User: A tyrosine on a strand of archaeal tRNA-intron lyase marks the site this 71-residue minibinder is meant to cover.

The target sequence is MEKPKEPIQGYLRKKEVILPLNEEVKELREKGFGDLKNEELLLKPYEAFYLVEKGKIKVYEFNSKQPLGLGELVKKLSADKKEELIKYLVYRDLREKGYIVRESEKMDFEVYGKGPLRRLVSIIHEGRETTIGKLISLLNFAEEERKELILAVIDRRTDIVFYTLSFLNFKGKG

The starting binder is MKLKEVIPELLEELKNGKNIAHRIIETEEGKLDFVLIKAGDRRKMVAIPAEKPEQRKKMKKFIEEIDKELQ

Backbone model:
């Protein structure tokens, strides 16, 4: 008789979700979740939301030890900010497609799929002030890094469509 | 001009059956044609210089060639 696996125990400490390190937590790190610090795996809010939603972790308030459901965790970590929820929706979509998804210094995410091609993802939605000039700047950065630039366009209905962005050179190959 | 003002209009054109939707946009470095392309399940955005007449001619030729391929 085989018992179901228990979710990994995590804790909300102030504004961060932490997982005490063990072998199961090391496996999450190998799949690109979180950052190791002081024998703990620190999760971004959207990583914690994803893992809770999938039933992989269960989060407790650090001091009271009260269990927190996904809705409570979202309220505590996102403060109902639309930007944070949109970022989670795009993150979830990428993970469900099988990508490893990491934080990017310049954009929303860096993703890894099959093969050596690395991709940067920037989110486009109503709440962001993104100009064409900024997009060209991001494209130049991605090209210098030899990475593909993907735009995740999300509408009011939370439908997400991914576009590859390119710029035609004025001088051809140049 | 901001992408949030342009993208919804172009997306609506694609939803209404077009495979190409584009708009010339003024930028600090001159006019660009911002092009959205739907090819089956693939989606591309292309920025094409459109300030000078020669650039507009090349831009229009590119759009015509893509439109033919998508028919």
């Amino acid at each position: 008789m085989e018992k179901p696996k228990e979710p990994i125990q995590g804790y909300l400490r102030k504004k961060e979700v932490i997982l005490p390190l063990n072998e199961e937590v090391k496996e999450l790190r190998e799949k690109g979740f979180g950052d190791l610090k002081n024998e703990e795996l620190l999760l971004k809010p959207y990583e914690a939301f994803y893992l809770v939603e999938k039933g992989k972790i269960k989060v407790y308030e650090f001091n009271s030890k009260q269990p927190l459901g996904l809705g409570e965790l979202v309220k505590k970590l996102s403060a109902d900010k639309k930007e944070e929820l949109i970022k989670y929706l795009v993150y979830r979509d990428l993970r469900e497609k099988g990508y490893i998804v990491r934080e990017s210094e310049k954009m929303d995410f860096e993703v890894y799929g099959k093969g050596p091609l690395r991709r940067l993802v920037s989110i486009i939605h109503e709440g962001r002030e993104t100009t064409i000039g900024k997009l060209i700047s991001l494209l130049n950065f991605a090209e210098e890094e030899r990475k593909e630039l993907i735009l995740a366009v999300i509408d009011r209905r939370t439908d997400i469509v991914f576009y590859t962005l390119s710029f035609l050179n004025f001088k051809g190959k140049g | 001009m901001k992408l949030k003002e342009v993208i919804p209009e172009l997306l609506e054109e694609l939803k209404n059956g077009k495979n190409i939707a584009h708009r010339i946009i003024e930028t600090e470095e001159g006019k660009l044609d911002f092009v959205l392309i739907k090819a089956g399940d693939r989606r591309k955005m292309v920025a094409i210089p459109a300030e000078k007449p020669e650039q507009r001619k090349k831009m229009k030729k590119f759009i015509e060639e893509i439109d033919k391929e998508l028919q």

How do they meet?

Advisor: Every structure and outcome here is computed, and none is measured. That tyrosine, target Y163, touches binder L11, L36, R43 and M45. The binder's third strand pairs with the target backbone from T164 to L168, while its first helix and other strands gather around target I132. Residues numbered above 71 always belong to the target.

User: What does Q55W do in the binder's second helix?

Advisor: Predicted binding is sharply reduced. Q55 has no steady target contact, and the tryptophan candidate cannot be placed reliably. Bulk may be the problem, but the contacts don't explain it.

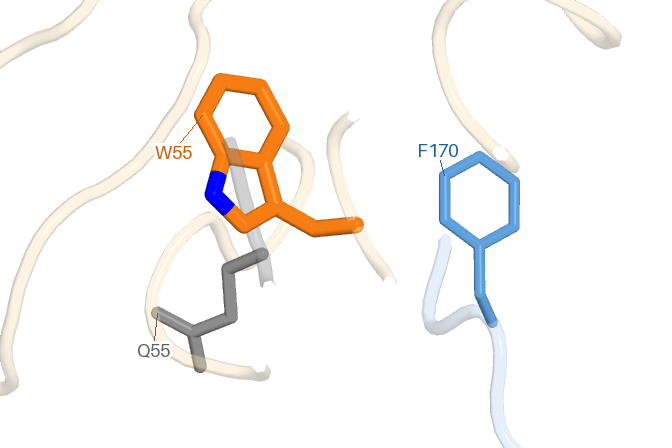
Q55W is shown with target F170, with the old side chain gray, the new one orange and the target blue. Dashes in these pictures mark polar contacts in a single prediction; a bond that most other predictions lack is treated as absent in the text.

User: And M45T, in the third strand?

Advisor: It scores far below the start. M45 lies against target L151, Y163 and L165, and its backbone bonds to T164 and S166. With threonine, no dependable complex emerges, probably because a short, polar side chain cannot fill that hydrophobic patch.

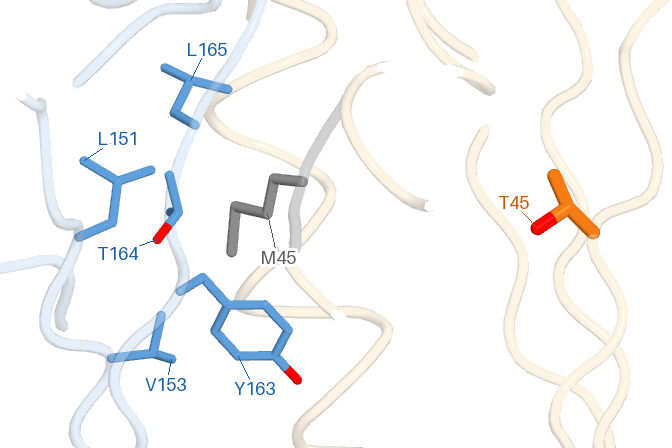
M45T is overlaid on the earlier pose beside target L151, Y163 and L165.

User: How about I48L, along the same strand?

Advisor: This swap is expected to reduce affinity. I48 rests on target L168, whereas the leucine candidate's placement is uncertain. Isoleucine branches next to the backbone, which may suit this strand better.

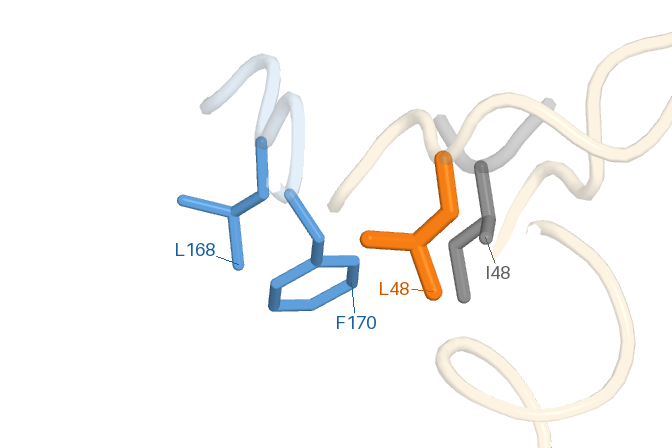
I48L appears with target L168 and F170.

User: What about its neighbor, P49I?

Advisor: The candidate scores far below the start. P49 sits against target F167, and isoleucine leaves the binding mode unresolved. Proline's ring may hold the end of the strand in a useful shape.

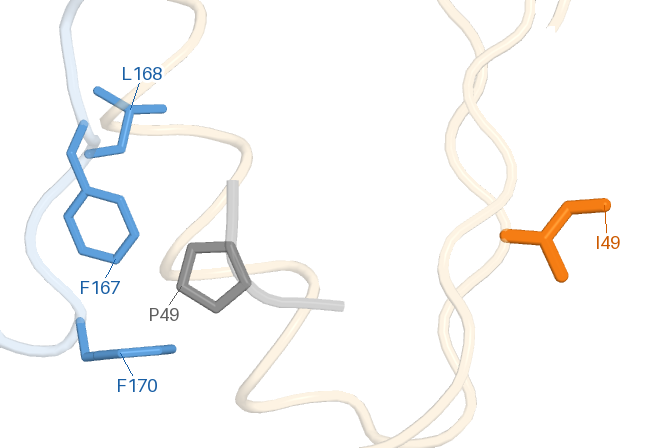
P49I is laid onto the earlier pose near target F167, L168 and F170.

User: What happens with L3K/K4T/R43E, spanning the first helix and third strand?

Advisor: Predicted binding is greatly reduced. Originally, L3 touches target T130, I132 and L135, K4 forms a salt bridge with E129, and R43 lies on V161 and Y163. The candidate has no trustworthy placement. New charges beside hydrophobic surfaces could be costly, but no single swap can be blamed.

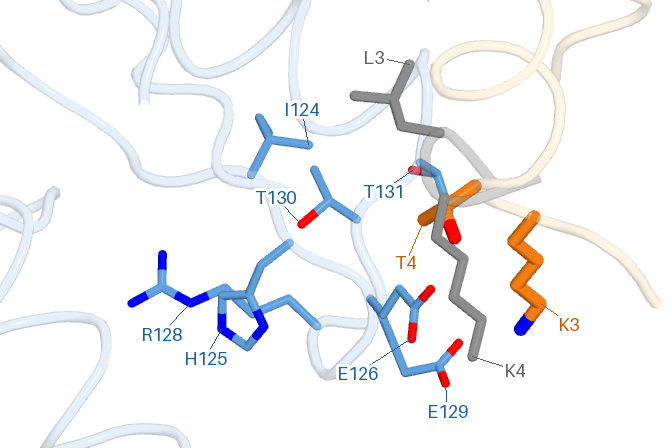
L3K/K4T is overlaid on the earlier pose beside target E129, T130 and T131.

User: How does I25F fare in the first strand?

Advisor: Predicted binding is improved, making this the best design so far. Both side chains touch target I132, and the broader ring plausibly covers it better. Elsewhere, binder I7 gains target L135 and T27 gains I136, although K2 loses its salt bridge with E129.

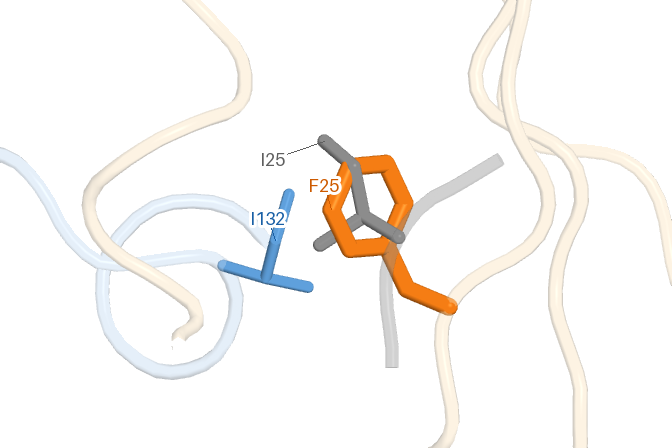
I25F is shown beside target I132.

User: On that background, what does A47L do in the third strand?

Advisor: It is expected to enhance affinity, and it carries forward. Position 47 keeps its backbone bonds to target S166 and L168 and its contact with F167, while leucine also reaches L165. It seems to fill hydrophobic space that alanine leaves empty.

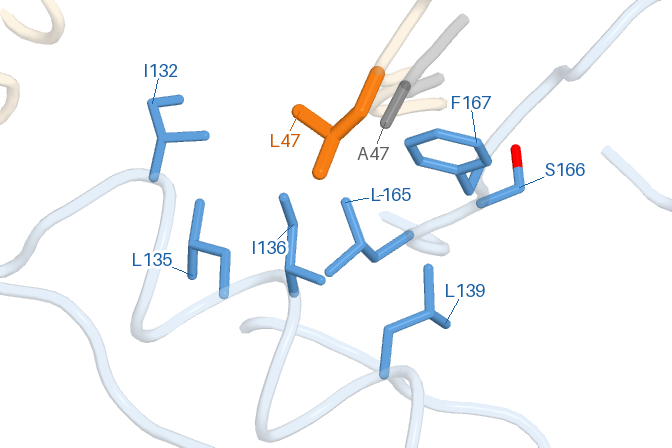
A47L appears among target I136, L165, S166 and F167.

User: What about reversing a charge in the first helix with K4E?

Advisor: That scores above the best design so far and is kept. Lysine's salt bridge with target E129 disappears, while glutamate touches E126 and E129 and hydrogen-bonds to the T130 backbone. Charge alone would argue against it, so the new bond may outweigh the acidic surroundings.

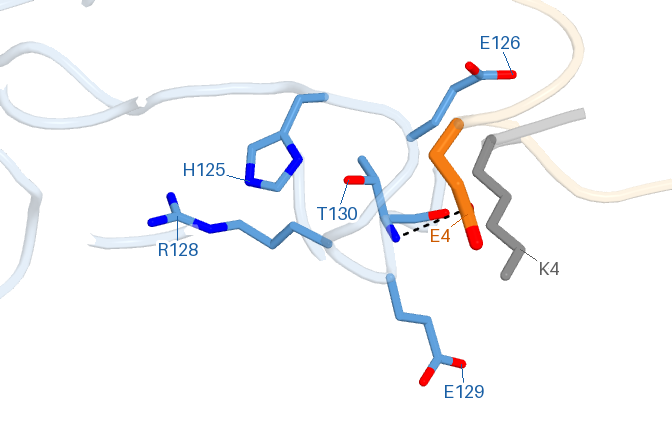
K4E is shown with target E126, E129 and T130.

User: And R43M, in the third strand?

Advisor: Predicted binding is strongly reduced. Methionine keeps target Y163 and the backbone pairing but touches L165 instead of V161. The binder's first helix also loses contacts with target T131, E126 and D155. Arginine's long stem and charged tip may help set the binder's position.

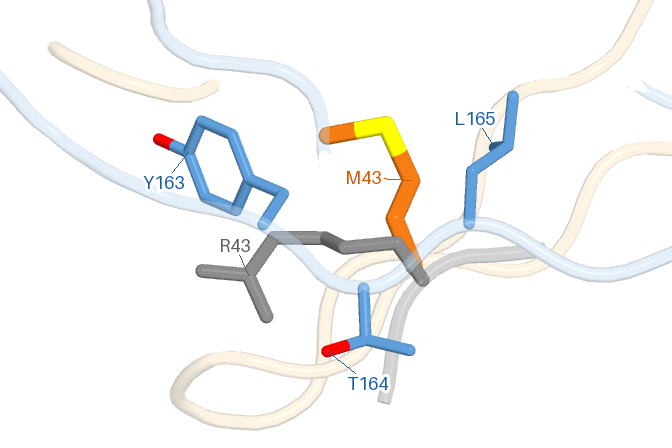
R43M appears with target Y163, T164 and L165, with the old binder laid onto the new pose.

User: What does I48A do?

Advisor: It scores far below the best design so far. In that design, I48 leans on target F170, whereas alanine only grazes L168. Binder M59 picks up F170, but that apparently cannot replace the missing hydrophobic bulk.

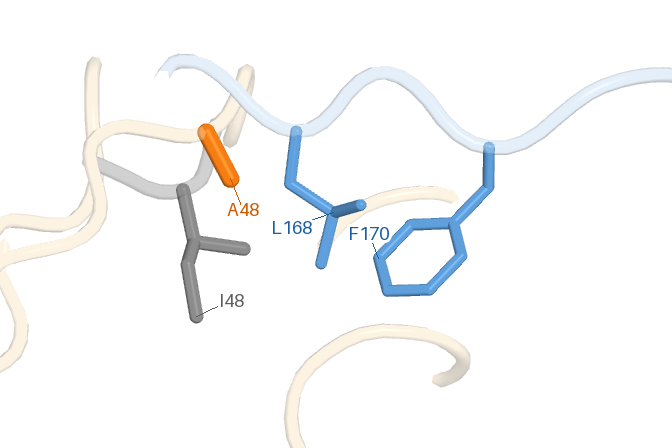
I48A is shown beside target L168 and F170.

User: How about P8L, in the first helix?

Advisor: Predicted binding is essentially unchanged, so proline stays. Leucine keeps proline's contacts with target E126 and R156 and adds D155. Binder L32 and F34 lose target I132, however, so gains and losses may cancel.

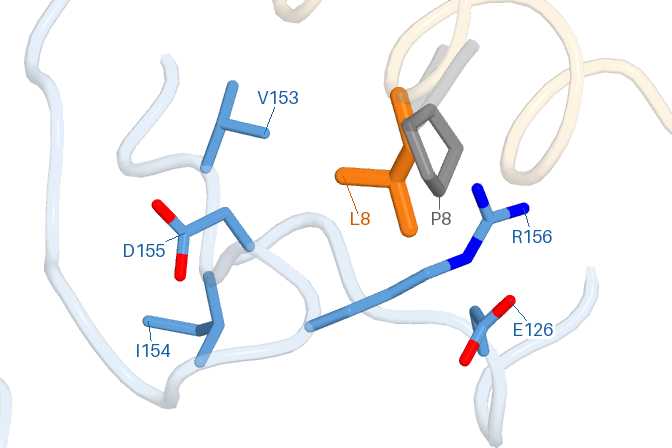
P8L appears with target E126, D155 and R156.

User: And L36V, in the second strand?

Advisor: This candidate scores about level with the best design so far and is not adopted. Both side chains touch target Y163, suggesting that a somewhat smaller hydrophobic residue is enough here.

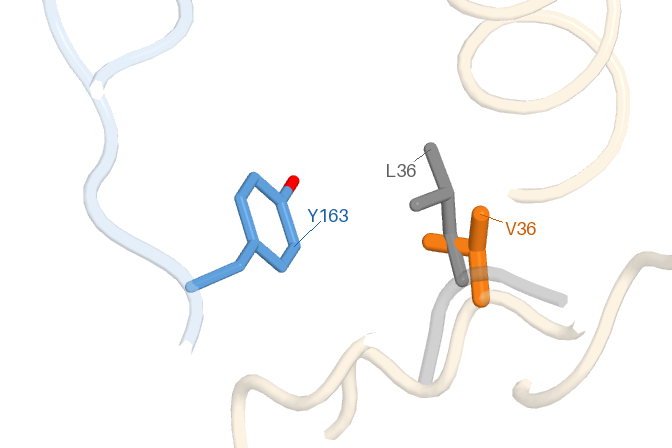
L36V is shown beside target Y163.

User: What happens with F25D?

Advisor: It is expected to reduce affinity substantially. F25 covers target I132, while aspartate makes no lasting target contact. A short, charged group is probably a poor partner for a surface that both isoleucine and phenylalanine can cover.

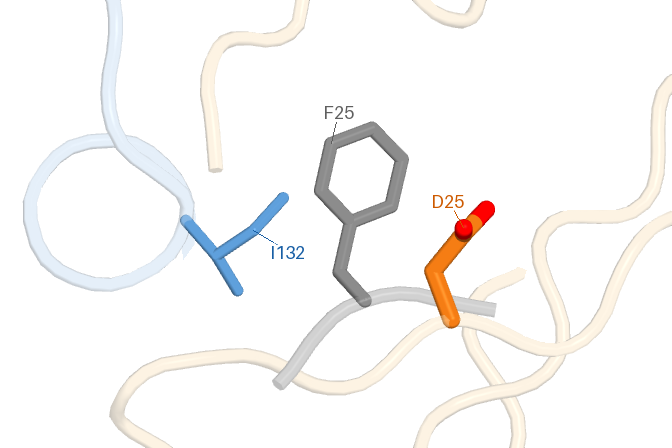
F25D appears with target I132.

User: What about P8L/L11A/L32Y, across the first helix and second strand?

Advisor: Predicted binding is improved, and all three swaps carry forward. L8 keeps target E126 and trades R156 for H125, V153 and D155. Where L11 rests on D155 and Y163, alanine only brushes V153 and Y163. Y32 keeps leucine's contact with target I132 and adds I136. Since P8L alone is neutral, the gain seems to need at least one of the other swaps, but their shares cannot be separated.

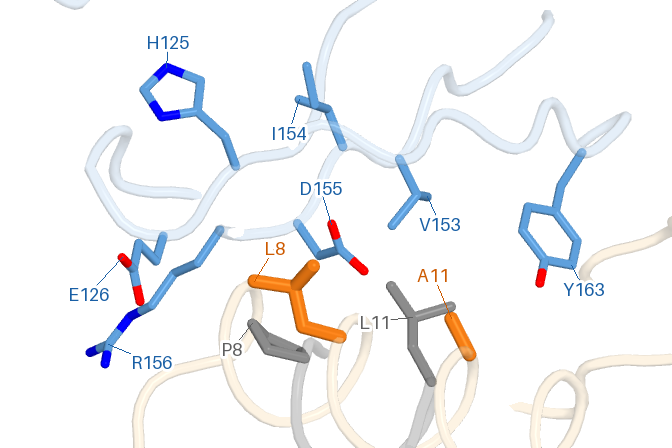
P8L/L11A is shown with target H125, E126, V153, D155 and Y163.

User: How does R43S/I48Y/P49Q fare along the third strand?

Advisor: It scores below the best design so far. S43 keeps target Y163 but loses V161. Y48 adds L168 to the F170 contact, and Q49 exchanges proline's packing against F167 and N169 for hydrogen bonds to L168, F170 and K171. Binder R42 also comes near the like-charged target R119. Lost packing and repulsion may outweigh the new bonds, though no swap is isolated.

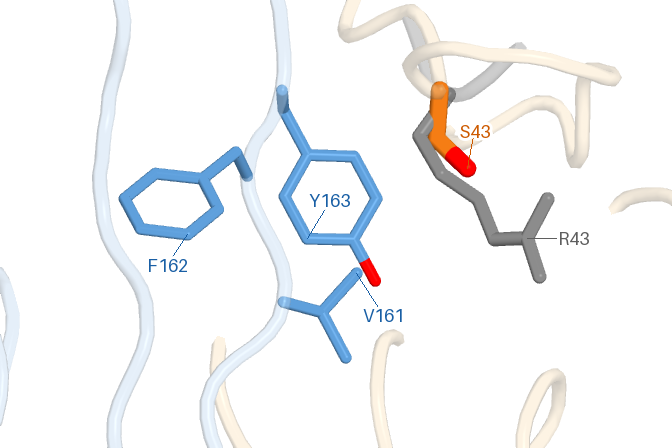
R43S appears beside target V161, F162 and Y163.

User: Which design is best overall?

Advisor: The one carrying K4E/P8L/L11A/I25F/L32Y/A47L. Its predicted binding is greatly improved over the start, and its interface is modelled with confidence.

Its sequence is MKLEEVILELAEELKNGKNIAHRIFETEEGKYDFVLIKAGDRRKMVLIPAEKPEQRKKMKKFIEEIDKELQ

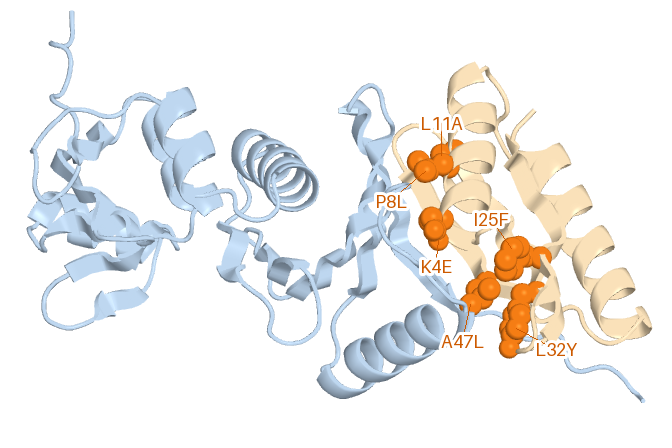
The whole final complex shows the target in pale blue and the binder in pale orange, with side chains that differ from the start as orange spheres.

User: What does this target want from a binder?

Advisor: The predictions favor a strand that pairs with target T164 to L168 and covers the hydrophobic side chains along it. On the binder, that means arginine at 43 over target V161 and Y163, methionine at 45 against L151, Y163 and L165, leucine at 47 and proline at 49 by F167, and isoleucine at 48 by F170.

They also favor hydrophobic cover around target I132, supplied by binder L3, Y32 and F34. Phenylalanine is the preferred residue tried at 25, although its I132 contact is not a steady feature of the final model. In the first helix, they favor glutamate at 4, bonding to the target T130 backbone, and L8 with A11 when Y32 accompanies them. Binder position 36 accepts leucine or valine against target Y163.

The predictions argue against shrinking binder 45 or 48, or placing aspartate at 25 or tryptophan at 55. Even hydrophobic replacements in the pairing strand, such as methionine at 43, leucine at 48 or isoleucine at 49, are expected to reduce affinity, so shape appears to matter there as well as hydrophobicity.